# Designing a minibinder for a bacterial DUF1826 domain-containing protein

Target sequence: MPTDVTSFHVDSAPVEVDTWLCTYLGACSEGLANEDALLKVAITEIRAQLLMEYGGADDEGFAEFLHEHSYDSHYAPRPGAQPYAFGRFALWRIATRWPGSPVPPCVHRAPVNRPGEPRLLLIS

Starting binder sequence: GEKTYEVNDEELAELTGGNPIKVIKDDNTITLPIPKLDEAVFEDKEFRKEKKEVLKELEENFDDEEAAEKLIKKLVKIIAKHQKKVRRRR

The predicted pose of the binder on its target:
Amino acid sequence: MPTDVTSFHVDSAPVEVDTWLCTYLGACSEGLANEDALLKVAITEIRAQLLMEYGGADDEGFAEFLHEHSYDSHYAPRPGAQPYAFGRFALWRIATRWPGSPVPPCVHRAPVNRPGEPRLLLIS
Amino acid sequence: GEKTYEVNDEELAELTGGNPIKVIKDDNTITLPIPKLDEAVFEDKEFRKEKKEVLKELEENFDDEEAAEKLIKKLVKIIAKHQKKVRRRR
Repeated sequence: MPTDVTSFHVDSAPVEVDTWLCTYLGACSEGLANEDALLKVAITEIRAQLLMEYGGADDEGFAEFLHEHSYDSHYAPRPGAQPYAFGRFALWRIATRWPGSPVPPCVHRAPVNRPGEPRLLLIS
Repeated sequence: GEKTYEVNDEELAELTGGNPIKVIKDDNTITLPIPKLDEAVFEDKEFRKEKKEVLKELEENFDDEEAAEKLIKKLVKIIAKHQKKVRRRR
């Protein structure tokens, strides 16, 4: 199961640390509404594959394995979901997952690299 | 491969608390981390004009690492100028 930035994911932090993203050149990142985001490790087929990779039972050790590999931070869109594009030249707030947050984290992904199409992004 | 380099600028140091900007560049993407930017900078008409020319040149010279680095430094100066302007209005 891929865990790179082109898979829909959330960022995690121990305290409140949001980031801001602006794309000046090239393809934009995409977001996914939380109600449209399915946790990949909760999908039966994917979880079964990861259990085989782990080689043990679906217990606390498996939960630690998922966390260590960041498998528990990646999402799939539900059927029919419509990801939204981050607009160019605008500053987008990326809420992180942190203990006690009053807001859901931003589920997002970077675009796939397109050879010959340079990207410039600003992160604040 | 991925490269990193630092941009040090007196005006930008004021914006970032004295930390240099660590630019990350690979074959297709430049990532420019500048903390604490005000959204109003991006709406300023003069900023929009100044950045447009730099971005055009950067796109044309993206693969020339020395030219791209100079253009990123120029863009940083434009950003710092306008962030300072926004702060002074408040």

All structures and outcomes here come from a computational model and remain untested predictions.

## The binder's loops and third helix

What does L37Y+F62L do to the starting binder, our first working design? The mutant is predicted to be deleterious. Both positions lie in loops: L37 originally rests against target L122 and hydrogen bonds through its backbone to target S124, while F62 lies against target P118. The model cannot place the mutant reliably, so the effects of enlarging one side chain and shrinking the other stay unclear.

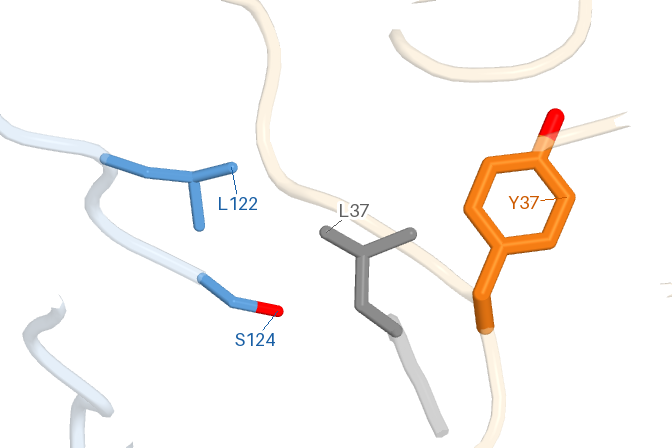
L37Y is laid onto the earlier design's pose near target L122 and S124, with the old side chain gray, the new one orange and target residues blue. Throughout, dashed lines are the polar contacts of just the one model drawn; the text counts only contacts that most of the models share.

How does P35G+K51T compare? It is predicted to be about neutral and is not kept. Loop position 35 only grazes the target's last strand with either residue. In the third helix, K51 brushes target Y24 and F89, whereas the shorter threonine reaches only F89. Elsewhere, binder F47 gains contact with target Y24 while I34 and L37 lose hydrogen bonds to target S124, changes that may offset each other.

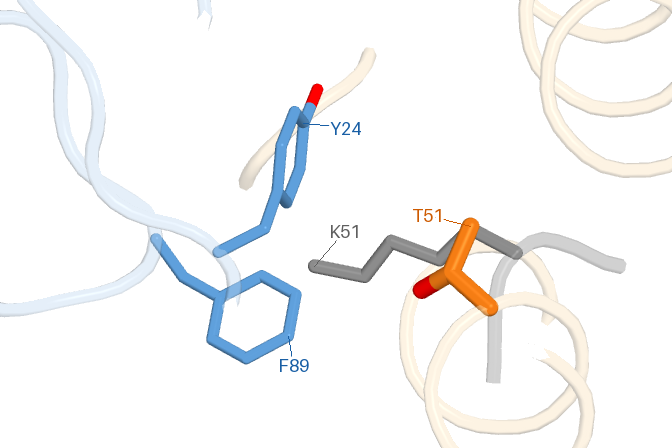
K51T is shown with target Y24 and F89.

What about L37Y+L58F+E59A? This mutant scores below the working design. L58 and E59, in the third helix, both lie against target L25 beforehand, but the mutant has no dependable pose. L37Y has now appeared in two losing mutants, which suggests that tyrosine fits poorly beside target L122, although other replacements accompany it each time.

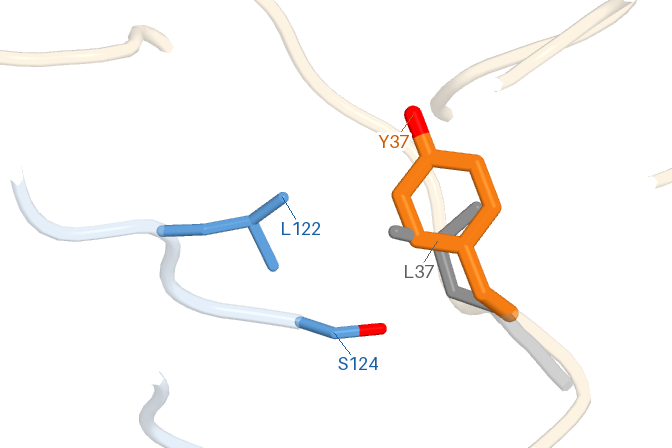
L37Y is superimposed on the earlier design's pose beside target L122 and S124.

How does K36A+K51R fare? It is superior by the score and becomes the working design. Loop position 36 keeps its hydrogen bond to target S124, which needs only the backbone. R51 now packs against target Y24 and F89, plausibly because arginine's long chain and flat guanidinium group suit aromatic rings. Binder N28 also gains hydrogen bonds to target N113 and the backbone of E117. Neither replacement can take sole credit.

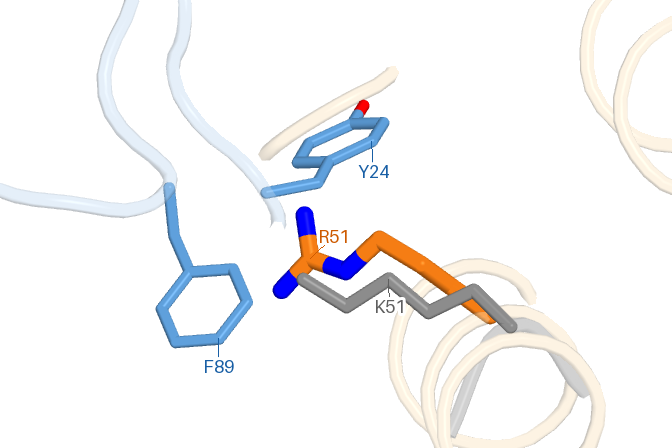
K51R is shown beside target Y24 and F89.

## The paired strand and its flanks

What follows from N28H+L32W+R51F? The mutant scores far below the working design and cannot be positioned with confidence. Before the change, N28 in a binder loop hydrogen bonds to target N113 and the backbones of R114, E117 and R119. L32, in the third strand, pairs with the backbones of target L121 and I123 and touches L122, while R51 covers target Y24 and F89. Rings at these positions may crowd the interface or disturb its polar contacts.

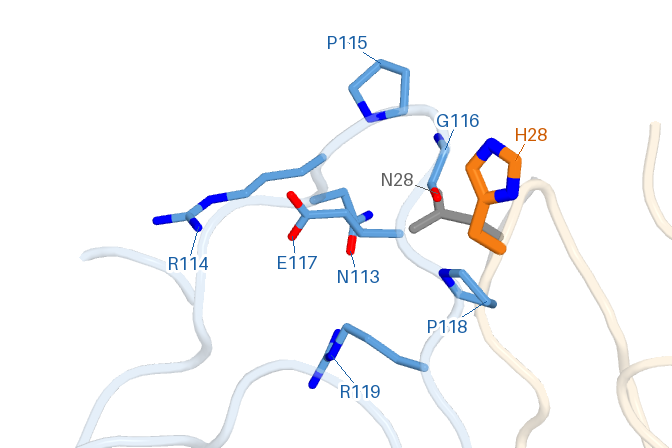
N28H is shown with the target segment from N113 to R119.

What is the effect of F42L+F62I? It is predicted to be strongly deleterious. F42, in the second helix, sits against target Y24, L91 and L122, and F62 against target P118. Smaller aliphatic side chains may cover these surfaces less well, but there is no trustworthy mutant pose to confirm this.

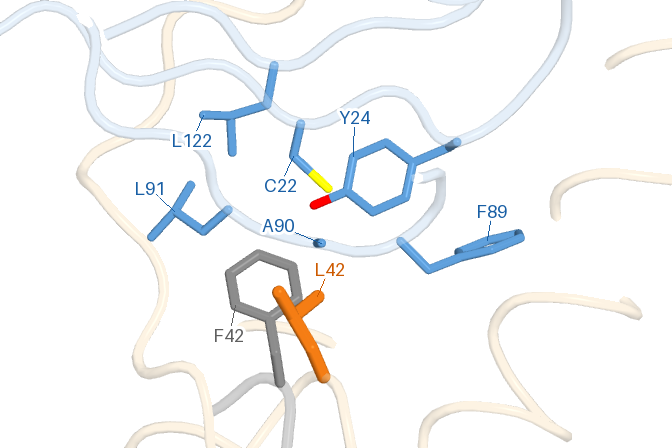
F42L is shown among target C22, Y24, F89, A90, L91 and L122.

How does the binder respond to I30L+I79V? The mutant is far inferior by the score, again with an uncertain pose. I30, in the third strand, pairs with the backbones of target R119 and L121 and leans on L120. I79, in the fourth helix, just reaches target L122. Leucine lacks isoleucine's strand-favoring beta branch and valine is shorter, so either could loosen the fit, although the contacts do not explain so large a drop.

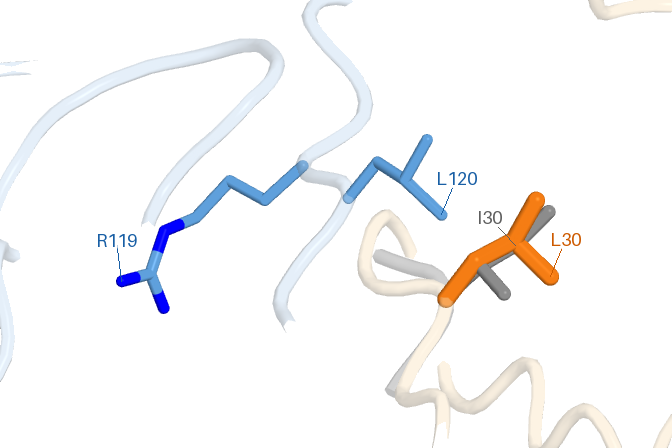
I30L is shown beside target R119 and L120.

## The patch around target Y24

What happens with P33I+E39S+I79F? This mutant scores far above the working design and takes its place. F79 packs against target Y24 and L122, a hydrophobic surface that isoleucine hardly reached. Strand position 33 still only skims target I123, and S39 in the second helix has less contact with target L91 than glutamate had. Binder D27 gains a hydrogen bond to target N113, while some packing is lost, including that of binder F42 on target Y24. The new ring is a plausible contributor, but is not tested alone.

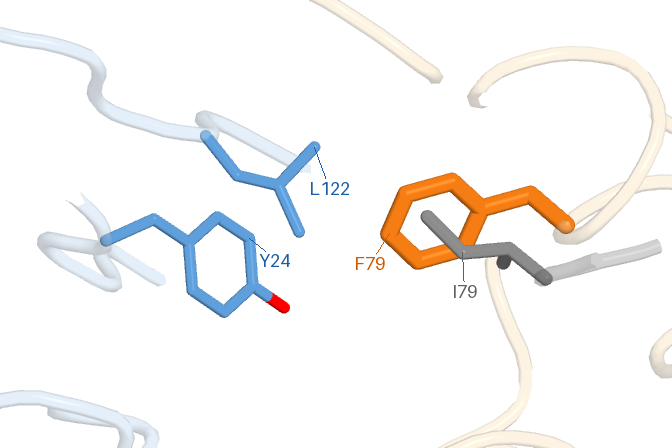
I79F is shown with target Y24 and L122.

Where does F42Y+F62I+F79I land? It scores far below the working design, and its placement is unresolved. The mutant removes the rings that meet target L25 and P118 (F62) and target Y24 and L122 (F79). It also adds a hydroxyl to F42, which lies against target L91 and L122. Reversing I79F probably costs packing, though the other replacements may matter too.

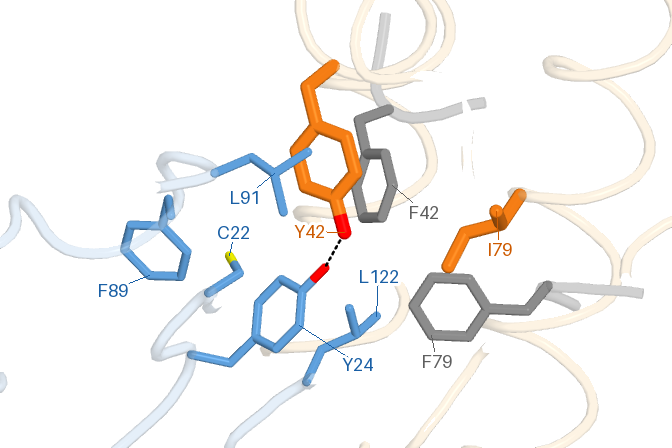
F42Y and F79I are shown among target C22, Y24, F89, L91 and L122.

What comes of S39P+F42Q? The pair is predicted to be beneficial and is carried into the working design. Q42 gives up contact with target L122 but keeps L91, packs against Y24, and hydrogen bonds to Y24 and the backbone of F89. Its amide appears to satisfy polar groups that phenylalanine cannot. Like serine, P39 only brushes target L91, so any contribution may come through the binder's own shape.

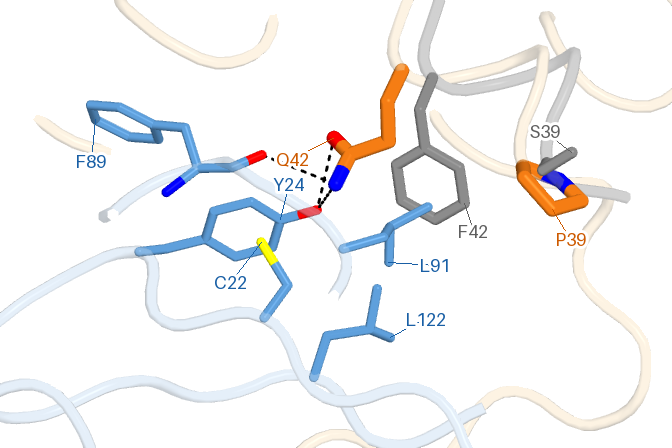
F42Q and S39P are shown with target C22, Y24, F89, L91 and L122.

How does I30W+P35H+L55R perform? It is inferior by the score. In the third helix, L55 lies against target Y24 and L25. Arginine instead touches target F89 and brings a positive charge near target R88, which is probably unfavorable. W30 preserves the strand pairing and the contact with target L120, while H35 makes no lasting contact. Hydrogen bonds from binder N28 to target N113, and from binder I34 and L37 to target S124, also disappear.

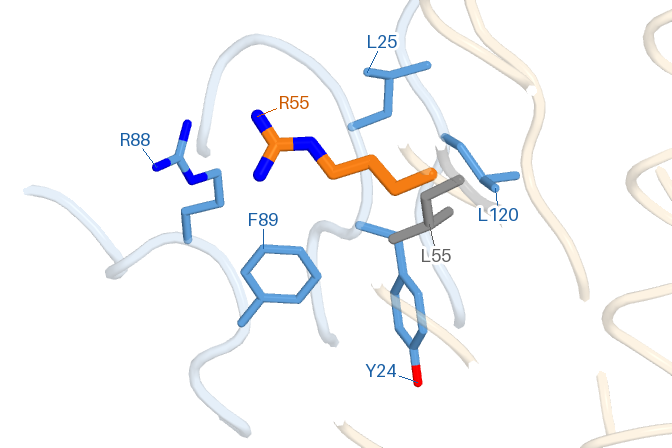
L55R is shown with target Y24, L25, R88, F89 and L120.

And Q42L+F62L? The predicted effect is strongly deleterious. L42 still touches target L91, but loses the packing on Y24 and the hydrogen bonds to Y24 and F89. L62 retains contact with target P118. This is consistent with a useful role for the glutamine amide, although the smaller side chain at 62 may share the cost.

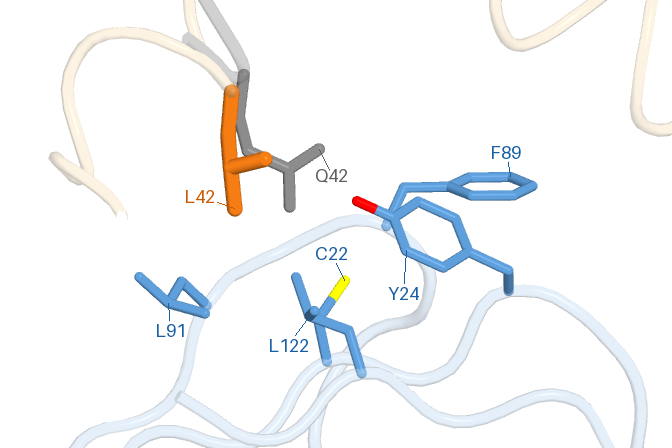
Q42L is shown among target C22, Y24, F89, L91 and L122.

## Target L25, the last strand and the loop before it

What does E14D+F62W change? The mutant scores about level with the working design, which stays as it is. Position 14, in the first helix, has no persistent target contact with either residue. W62 extends beyond target P118 to L25 and R119, while binder E59 loses contact with target L25. The larger ring seems to fit without a net benefit.

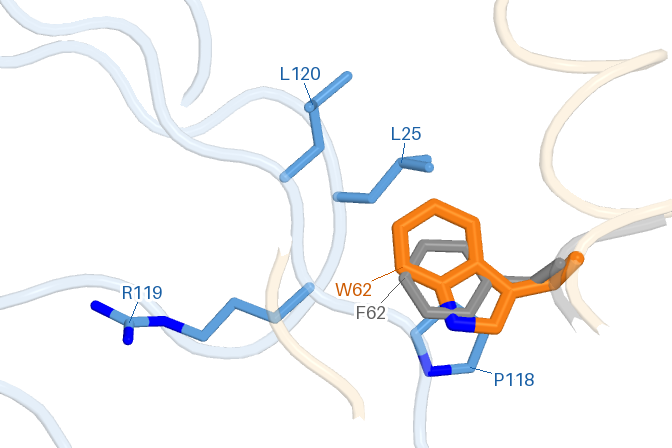
F62W is shown with target L25, P118, R119 and L120.

What if the pair is E59K+F62W? This too is predicted to be neutral and is not adopted. W62 makes the same contacts, and K59 does not hold glutamate's contact with target L25. With tryptophan at 62, the charge at position 59 appears to matter little.

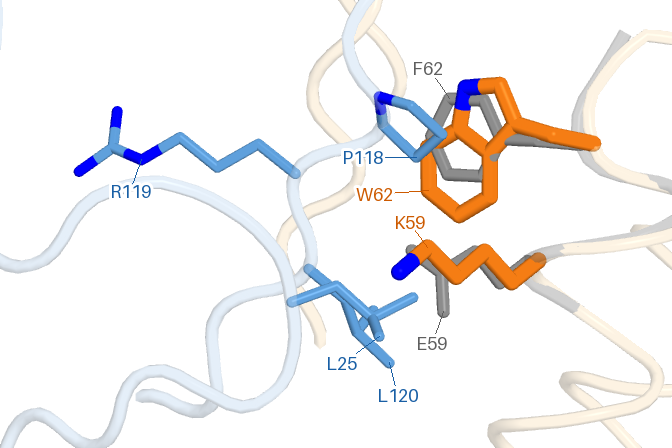
F62W and E59K are shown near target L25, P118, R119 and L120.

How does L32R+L58W+F79W score? It falls far below the working design, with no reliable pose. Arginine puts a charge into the strand that pairs with target L121 and I123. The tryptophans add bulk where L58 meets target L25 and where F79 meets target Y24 and L122. Crowding or a buried charge could be responsible, but the effects cannot be separated.

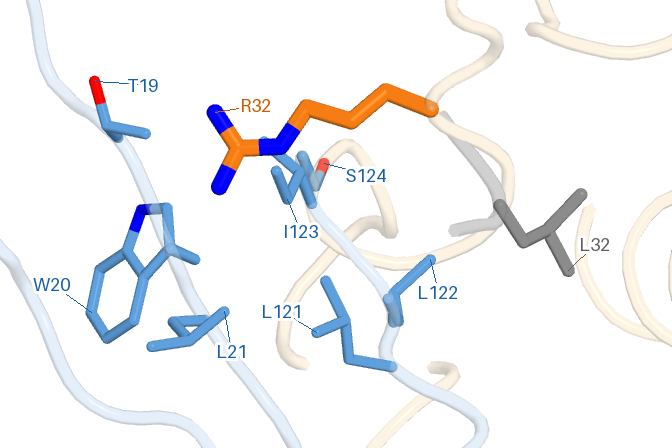
L32R is laid onto the earlier design's pose near target T19 to L21 and L121 to S124.

What is the result of N28E+L55K+L58M? The mutant is far inferior by the score. E28 keeps the backbone pairing with target R119, but loses the hydrogen bonds to N113 and R114 and the packing on P115 and E117. Unlike asparagine, a charged glutamate side chain cannot donate a hydrogen bond. Binder D27 also lets go of target N113. K55 trades target Y24 for F89, and M58 still touches target L25. New contacts from binder T29 and R51 do not appear to compensate.

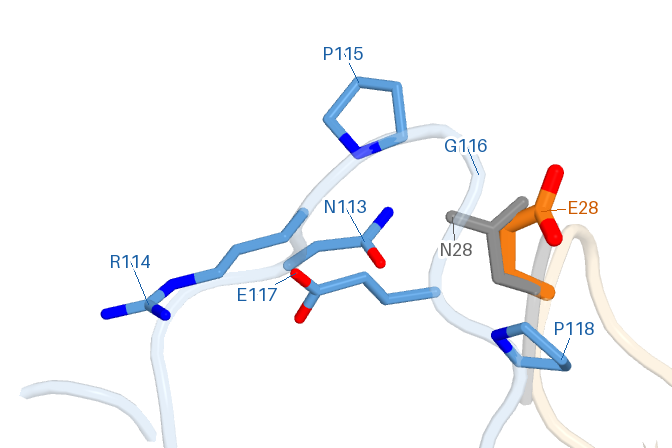
N28E is shown with the target loop from N113 to P118.

## What the target wants from a binder

The best design carries P33I+K36A+E39P+F42Q+K51R+I79F. It scores far above the start, and its predicted interface is confident.

Final binder sequence: GEKTYEVNDEELAELTGGNPIKVIKDDNTITLIIPALDPAVQEDKEFRKERKEVLKELEENFDDEEAAEKLIKKLVKIFAKHQKKVRRRR

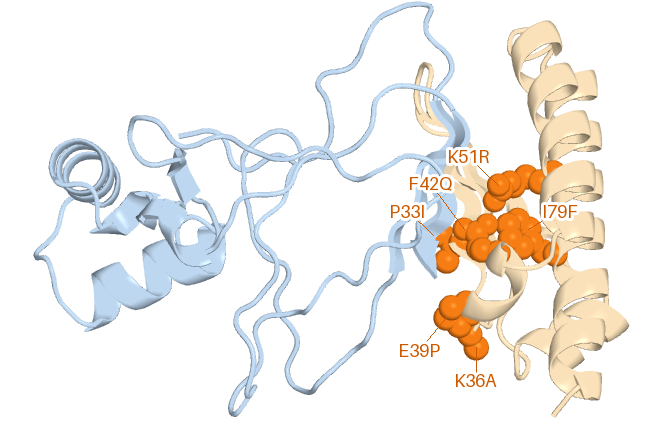
The final complex shows the target in pale blue, the binder in pale orange and the side chains that differ from the start as orange spheres.

The predictions favor a binder strand that pairs with target R119, L121 and I123, using the backbones of N28, I30, L32 and I34. Hydrophobic I30 and I34 cover target L120 and L122. Just before the strand, the short polar side chains of D27 and N28 hydrogen bond to target N113.

Around target Y24, the favored combination is an aromatic F79, a long R51 and a hydrogen-bonding Q42. Aliphatic L55 and L58 cover target L25. Position 62, over target P118, accepts phenylalanine or tryptophan, whereas leucine and isoleucine occur there only in losing mutants.

The predictions also argue against a positive charge at 55, histidine or glutamate at 28, tyrosine at 37, leucine at 42, and tryptophan or arginine at 32. Each was tested alongside other replacements, so these cautions remain inferences.